The target is an anti-sigma factor antagonist from Planctomycetota bacteria. The site is a mostly helical surface where small residues lie among exposed hydrophobic side chains.

Target sequence: MQKRRVKMAGLKIRMKKLGDGAVLLVVSGYLDAHTFEEMEKVMERLFDANIYKIIVDMSQLSYISSAGAGVFISKVGQATENGGNIVFLRPSEPVMEVFDLLGLTQIFPIVYSEKEALAQFGLAP

The starting binder, an antibody Fv: VH: QITLKESGPTLVKPTQTLTLTCTFSGFSLDTYGVYVSWIRQPPGKALEWLASIFWSDLKVYNPSLKSRLTVTKDTSKNQVVLTMTNMDPVDTATYYCARDGFDEPFYWGQGTLVTVSS VL: DIQMTQSPSSLSTSVGDRVTITCRASQDIKKLLAWYQQKPGKAPKLLIYDATKLQSGVASRFSGSGSGTDFTFTISSLQPEDVATYFCQQYNLVSMTFGQGTKLEIK

This is the structural model for those sequences.
């Protein structure tokens, strides 16, 4: 019998193809220890489809934990080994605090416009 | 109980390659969010970070030493190996491995003194 | 490269005195700073992490403050067992640098 089952805040991931082996992932909600596997599965499907140029739009992301951010650490090697990368777009200030704590700003490009994000892969707006 | 122990030669000649092994217990380097770091301390001087290796096999190196360093892991043996090329007397130091993690305490090995001398 | 400037390099004071040690980072490191105690022949012992958070099992007389570029470590009342060298450390996944240390002695 569950006395207090809080519906865990979920993670939503919407995909937009950009061509040239690139995608934009628009993420919203919570990326944490309870949801990171959803992001992991999406990235694995992209890799199975030979898509390695990934822009993660974080403008709608409400929360990220260290465990949530770890998924990108888990996947960046495969992306870069196959000529791609993972680029973060528009993280909020609270999300940036986690990125700073983990040093993610020195591993991943962080940008604040779609033009800059496309430029990371040599793609035109 | 988490423990780490550094092993390898205690005396190395200039220009030789140093190989150190960190053998650990009480955790797995396959565990999400766990990583192992190598740090050294020359006698009487500050600690200097060398390299880290993550559960994901991501490797990060001190930029000033990157061309001389290689770090690898063997998770089935609970080992991390550091290789440092072209040793010089200035590389004489106590070498430590340490277990790190996101929201977890730092655990240090006892260290091993490596002397670089003719 | 992030450089840590620690001061003073040595300090001699009396049991019961308040001890203050500072570190300055060459660029903004937010709160990604730790303080360590090291006694001769021993590995460093973590005291403070994230600039202000006391590590489990560490006496409450130790504290840290600051963010950005300027950080302070304090011992509220010095005890005889606190004779050691103290280091600050900036850290993240891609970078760790340490202060040169402060040798703390009792008069």
């Amino acid at each position: 019998m569950q006395k207090r089952r809080v519906k865990m805040a979920g993670l939503k991931i919407r995909m937009k193809k950009l061509g040239d082996g690139a995608v934009l992932l628009v993420v919203s909600g919570y990326l944490d220890a309870h949801t990171f596997e959803e992001m992991e599965k999406v990235m694995e499907r992209l890799f199975d489809a030979n898509i390695y140029k990934i822009i993660v739009d974080m403008s709608q992301l409400s929360y990220i934990s260290s465990a949530g951010a770890g998924v990108f650490i888990s996947k960046v090697g495969q992306a870069t080994e196959n000529g791609g990368n993972i680029v973060f777009l528009r993280p909020s200030e609270p999300v940036m605090e986690v990125f700073d704590l983990l040093g993610l700003t020195q591993i991943f490009p962080i940008v604040y416009s779609e033009k800059e994000a496309l430029a990371q892969f040599g793609l035109a707006p | 109980q988490i423990t780490l122990k550094e092993s390898g030669p205690t005396l190395v000649k200039p220009t030789q390659t140093l190989t150190l092994t960190c053998t650990f217990s009480g955790f797995s380097l396959d565990t999400y969010g766990v990583y192992v770091s190598w740090i050294r301390q020359p006698p009487g001087k500050a600690l200097e970070w060398l390299a880290s290796i993550f559960w994901s096999d991501l490797k990060v190196y001190n930029p000033s030493l990157k061309s001389r360093l290689t770090v690898t892991k063997d998770t089935s043996k609970n080992q991390v190996v550091l290789t440092m090329t072209n040793m010089d007397p200035v590389d004489t130091a106590t070498y430590y491995c340490a277990r790190d993690g996101f929201d977890e305490p730092f655990y240090w090995g006892q260290g091993t003194l490596v002397t670089v001398s003719s | 490269d992030i450089q840590m400037t620690q001061s003073p390099s040595s300090l001699s004071t009396s049991v019961g005195d308040r001890v203050t040690i500072t570190c300055r980072a060459s660029q903004d490191i937010k709160k990604l700073l730790a303080w360590y105690q090291q006694k001769p022949g021993k590995a460093p012992k973590l005291l403070i992490y994230d600039a202000t958070k006391l590590q489990s099992g560490v006496a409450s007389r130790f504290s840290g403050s600051g963010s950005g570029t300027d950080f302070t470590f304090t011992i509220s009342s010095l005890q005889p067992e606190d004779v050691a060298t103290y280091f600050c450390q900036q850290y993240n996944l891609v970078s760790m640098t340490f202060g040169q240390g402060t040798k703390l002695e009792i008069k």

Numbering runs sequentially along each chain. All structures and outcomes here are computed, so every statement about binding is a prediction rather than a measurement. Each variant is compared with the parent, the best design up to that point.

## Heavy-chain 32 and 103, light-chain 32

What happens with heavy-chain Y32I/D103H plus light-chain L32M? Predicted affinity decreases, and no reliable pose emerges. In the parent, the tyrosine lies against target F36, A67, G70 and V71 and hydrogen-bonds to the backbone there, which an isoleucine side chain cannot do. That loss may matter, though the leucine touching target L101 also changes.

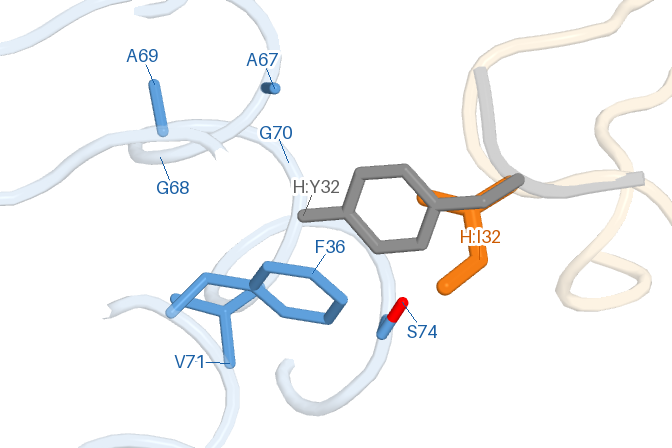
Heavy-chain Y32I is overlaid on the parent's pose near target F36, A67 and V71, with the old side chain gray, the new one orange and target residues blue. Throughout, dashed lines are the polar contacts of just the one model drawn; a bond that most other predictions lack is treated as absent in the text.

## Light-chain 30 and 93

How does light-chain K30N/L93F fare? It is inferior by the score and cannot be placed with confidence. The lysine only grazes target D100, while the leucine fits against target I73 and L102, so crowding by the larger ring is a plausible cause.

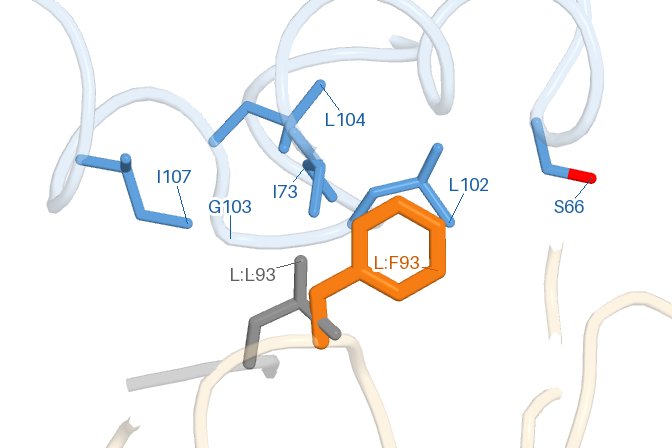
Light-chain L93F is shown near target I73, L102 and I107.

## Heavy-chain 56, light-chain 32

What about heavy-chain S56P with light-chain L32V? Predicted affinity falls, leaving the pose uncertain. The serine hydrogen-bonds to the backbone of target I73 and touches S74. Proline has no hydrogen to donate, and the shorter valine may also fail to reach target L101.

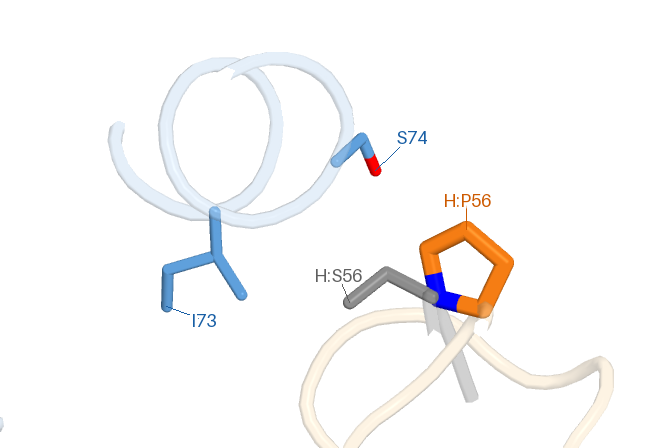
Heavy-chain S56P is overlaid on the parent's pose beside target I73 and S74.

## Heavy-chain 102, light-chain 94

What comes of heavy-chain F102I with light-chain V94A? Predicted affinity increases, and this variant becomes the parent. In CDR-H3, phenylalanine touches target S66, G70 and L102, whereas isoleucine settles on S66 and A67. The alanine gives up target Q106 but gains G103 and a backbone hydrogen bond with L102. Heavy-chain L58 also reaches target V76 and I107, suggesting that the smaller pair lets the antibody seat differently.

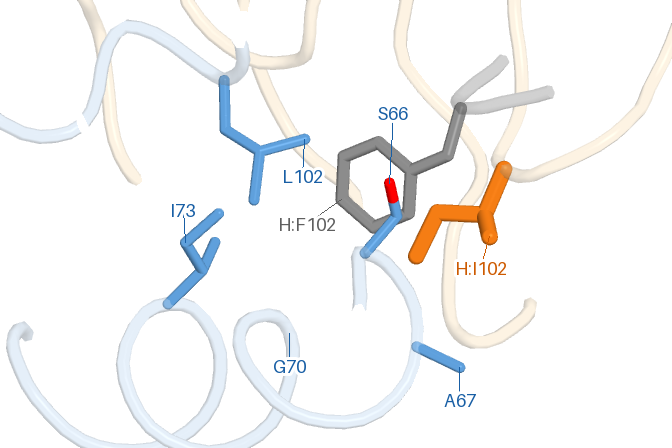
Heavy-chain F102I appears with target S66, A67, G70 and L102.

## Heavy-chain 32 and 102, light-chain 29

Where does heavy-chain Y32S/I102L with light-chain I29R lead? Predicted affinity decreases, with no dependable model of the complex. Serine keeps a hydroxyl but probably cannot match tyrosine's reach to target F36 and the backbone of A67 and V71. The other substitutions also alter contact residues, so the cause stays open.

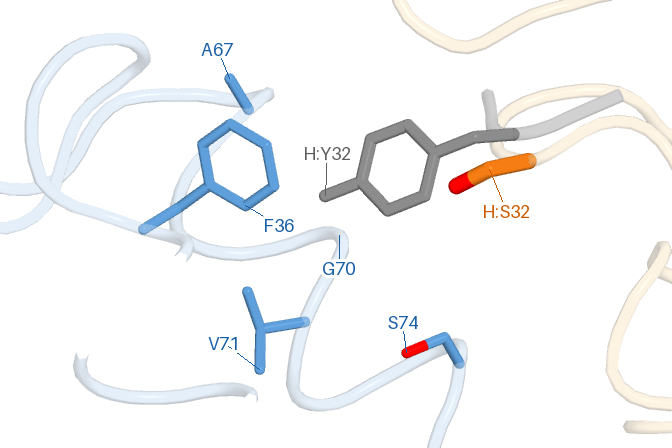
Heavy-chain Y32S is shown near target F36, A67 and V71.

## Heavy-chain 58, light-chain 91

How does heavy-chain L58W with light-chain Y91V compare? It is about level by the score, so the parent stays. Tryptophan keeps target I73 and V76 and trades I107 for G77, while light-chain 91 remains without lasting contact. The pose shifts, adding light-chain packing on target Q106 and I107 but breaking hydrogen bonds to I73, S74 and L102. These effects may cancel.

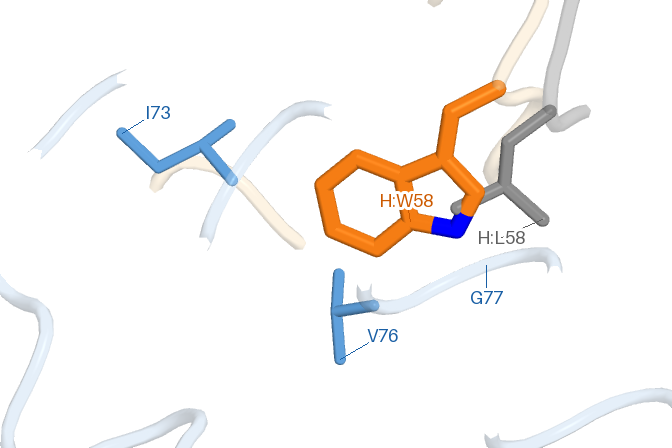
Heavy-chain L58W is shown by target I73, V76 and G77, with the parent overlaid on the new pose.

## Heavy-chain 102, light-chain 92

What follows from heavy-chain I102S with light-chain N92M? Predicted affinity decreases sharply, and the binding arrangement is unresolved. Serine offers target S66 and A67 less nonpolar surface, and methionine cannot reproduce asparagine's side-chain hydrogen bonding, here to the backbone of target L101. Either could contribute.

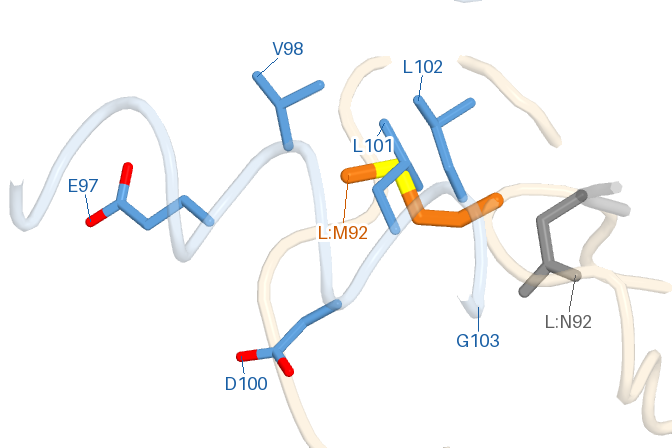
Light-chain N92M is overlaid on the parent's pose near target L101 and L102.

## Light-chain 29 and 94

What does light-chain I29R/A94V do? The variant is superior by the score and becomes the parent. Arginine replaces packing on target L101 with a hydrogen bond to its backbone. The restored valine loses alanine's backbone bond with target L102 but regains Q106. I29R appeared earlier in a losing variant, a reminder that a combination's result need not apply to each member.

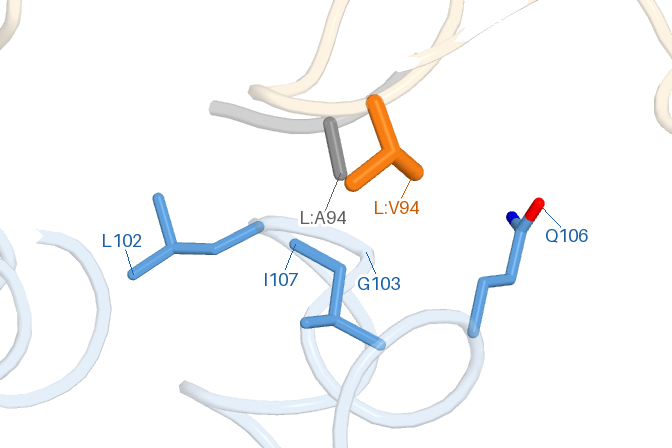
Light-chain A94V appears beside target G103, Q106 and I107.

## Heavy-chain 56 and 58

And heavy-chain S56F/L58F? It is far inferior by the score, with no trustworthy pose. The serine's hydrogen bond to the backbone of target I73 is unavailable to a phenyl ring, which may also crowd target S74. The effect of replacing the leucine on target V76 cannot be separated here.

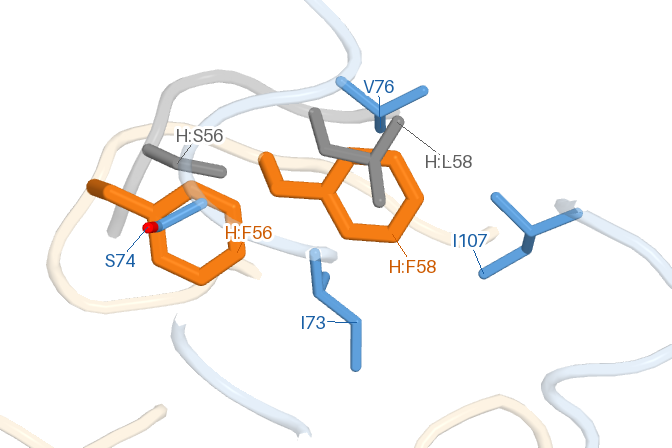
Heavy-chain S56F/L58F is shown with target I73, S74, V76 and I107.

## Light-chain 30 and 95

Does light-chain K30L/S95H help? No, predicted affinity decreases. Leucine touches target L101 as lysine does, and position 95 makes no lasting contact either way. Light-chain L32 loses target L101, but packing is gained elsewhere, so the contacts do not readily explain the result.

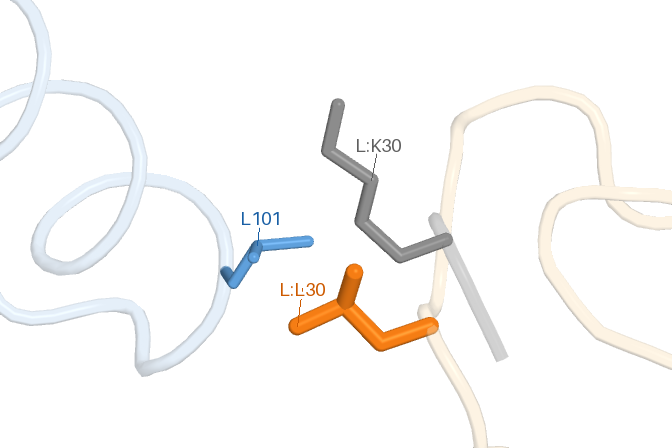
Light-chain K30L is shown beside target L101.

## Light-chain 91 and 92

What is the effect of light-chain Y91F/N92R? Predicted affinity is essentially unchanged, and the parent is kept. Either ring only brushes target L101. Arginine keeps target L102 and exchanges contact with G103 for a hydrogen bond to the D100 backbone, apparently an even trade.

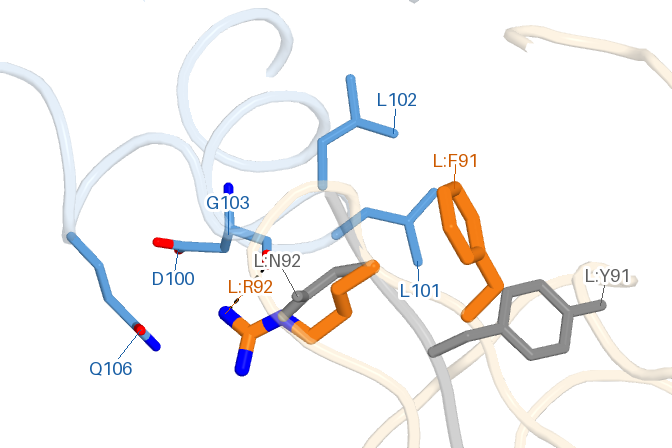
Light-chain Y91F/N92R appears with target D100, L101, L102 and G103.

## Heavy-chain 32 and 58

How does heavy-chain Y32M/L58K perform? Predicted affinity drops steeply, and the model finds no convincing placement. Methionine lacks the ring and hydroxyl that tyrosine presents to target F36, A67 and V71, while lysine brings charge where leucine meets hydrophobic target V76. Both are plausible liabilities.

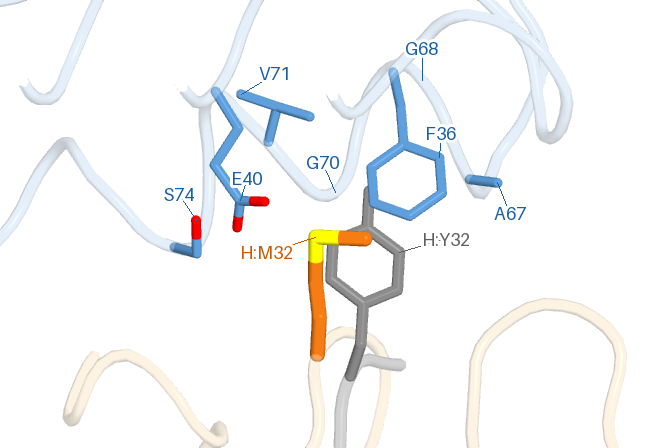
Heavy-chain Y32M is shown near target F36, A67, G70 and V71.

## Heavy-chain 102, light-chain 29 and 96

What of heavy-chain I102L with light-chain R29I/M96I? By the score, it is far inferior. Leucine keeps target S66 but loses A67, and removing the arginine removes its hydrogen bond to target L101. Light-chain 96 has no persistent target contact, so any effect there is probably indirect.

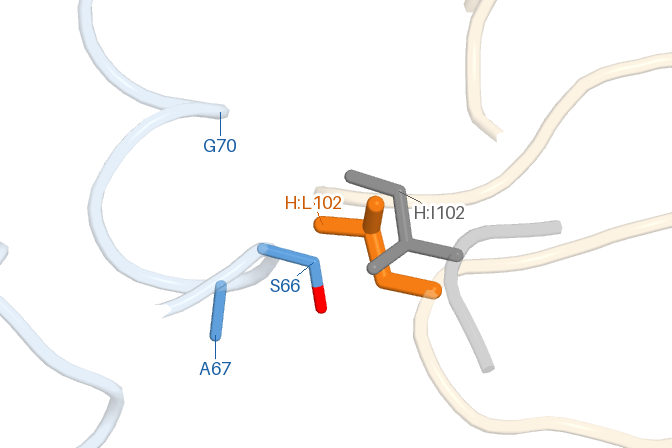
Heavy-chain I102L appears by target S66, A67 and G70.

## Heavy-chain 102 and light-chain 92 revisited

Does heavy-chain I102H with light-chain N92S improve on the parent? No, predicted affinity decreases. Histidine still touches target S66 and A67, but serine loses G103, and light-chain V94 loses target Q106. Thinner light-chain packing or histidine's polarity could be responsible.

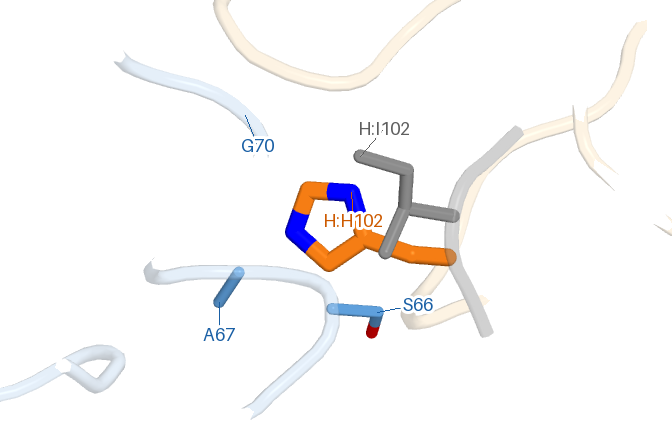
Heavy-chain I102H is shown with target S66, A67 and G70.

## Light-chain 30, 32 and 92

What happens with light-chain K30Y/L32W/N92L? There is a large decrease in predicted affinity, and no clear pose. The original residues already lie against target L101, L102 and G103, so two added aromatic rings may overfill this region.

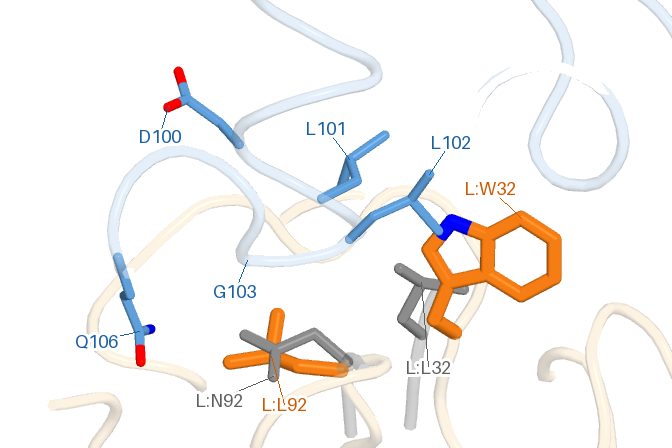
Light-chain L32W/N92L appears near target L101, L102 and G103.

## Heavy-chain 58 and 100, light-chain 31

How does heavy-chain L58F/D100R with light-chain K31I fare? Predicted affinity increases greatly, making this the parent. Where leucine touches only target V76, phenylalanine spans I73, V76, G77 and I107, a nonpolar patch that seems to suit its ring. The arginine makes no stable target contact, and the isoleucine merely skims target L101.

Elsewhere, light-chain K30 reaches target E97 and light-chain N92 hydrogen-bonds to target Q106, while light-chain R29 loses its bond. The ring is the most visible explanation, though no variant isolates it. Its presence here also points to S56F as the likelier problem in the earlier heavy-chain pair.

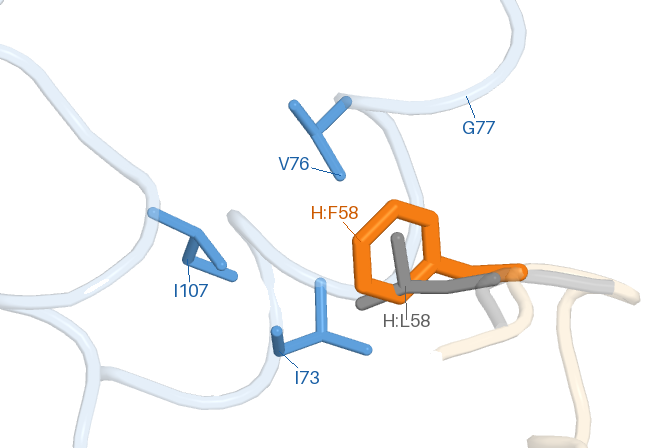
Heavy-chain L58F is shown with target I73, V76, G77 and I107.

## Heavy-chain 54 and 55, light-chain 30

What results from heavy-chain F54S/W55H with light-chain K30N? It is far inferior by the score. Serine loses phenylalanine's contact with target I73. Tryptophan covers target G70, I73 and S74 and hydrogen-bonds to S74, whereas histidine scarcely reaches S74. The asparagine bonds to the backbone of target E97 and light-chain R29 forms a salt bridge with target D100, but these gains apparently cannot replace the aromatic packing.

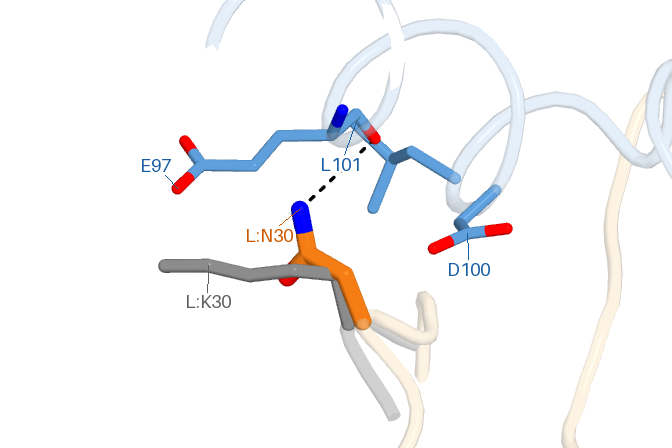
Light-chain K30N appears beside target E97, D100 and L101.

## What the predictions favor

The best design carries heavy-chain L58F/D100R/F102I and light-chain I29R/K31I. It is far superior to the start by the score, and its interface is confidently modeled.

Its sequence: VH: QITLKESGPTLVKPTQTLTLTCTFSGFSLDTYGVYVSWIRQPPGKALEWLASIFWSDFKVYNPSLKSRLTVTKDTSKNQVVLTMTNMDPVDTATYYCARRGIDEPFYWGQGTLVTVSS VL: DIQMTQSPSSLSTSVGDRVTITCRASQDRKILLAWYQQKPGKAPKLLIYDATKLQSGVASRFSGSGSGTDFTFTISSLQPEDVATYFCQQYNLVSMTFGQGTKLEIK

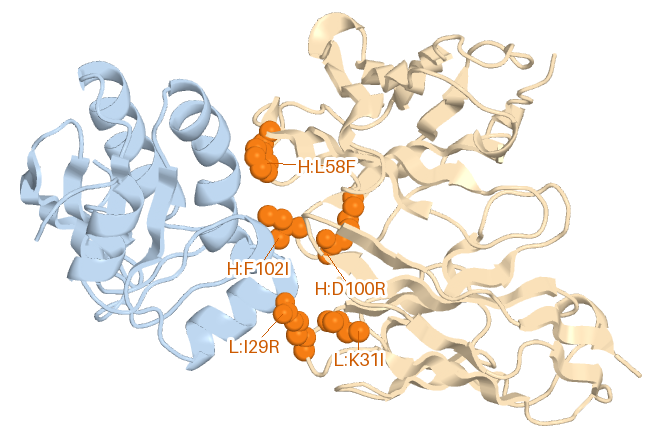
The final complex shows the target in pale blue, the binder in pale orange and side chains that differ from the start as orange spheres.

On the heavy chain, the predictions favor aromatic cover for the target helix running from S66 to G77. That means tyrosine at 32 for packing and hydrogen bonds to the backbone, phenylalanine at 54, tryptophan at 55, and phenylalanine at 58 reaching across to target I107. They also favor a small hydrogen-bonding serine at heavy-chain 56 and isoleucine at 102.

On the light chain, they favor K30 and L32 against target L101, polar N92 bonding to target Q106, and aliphatic L93 and V94 along target L102, G103 and I107.

Since substitutions always come in groups, each preference is an inference. The predictions argue against stripping the rings at heavy-chain 32, 54 and 55 down to smaller side chains, placing proline or bulk at heavy-chain 56, and crowding light-chain 30, 32 or 93 with aromatics.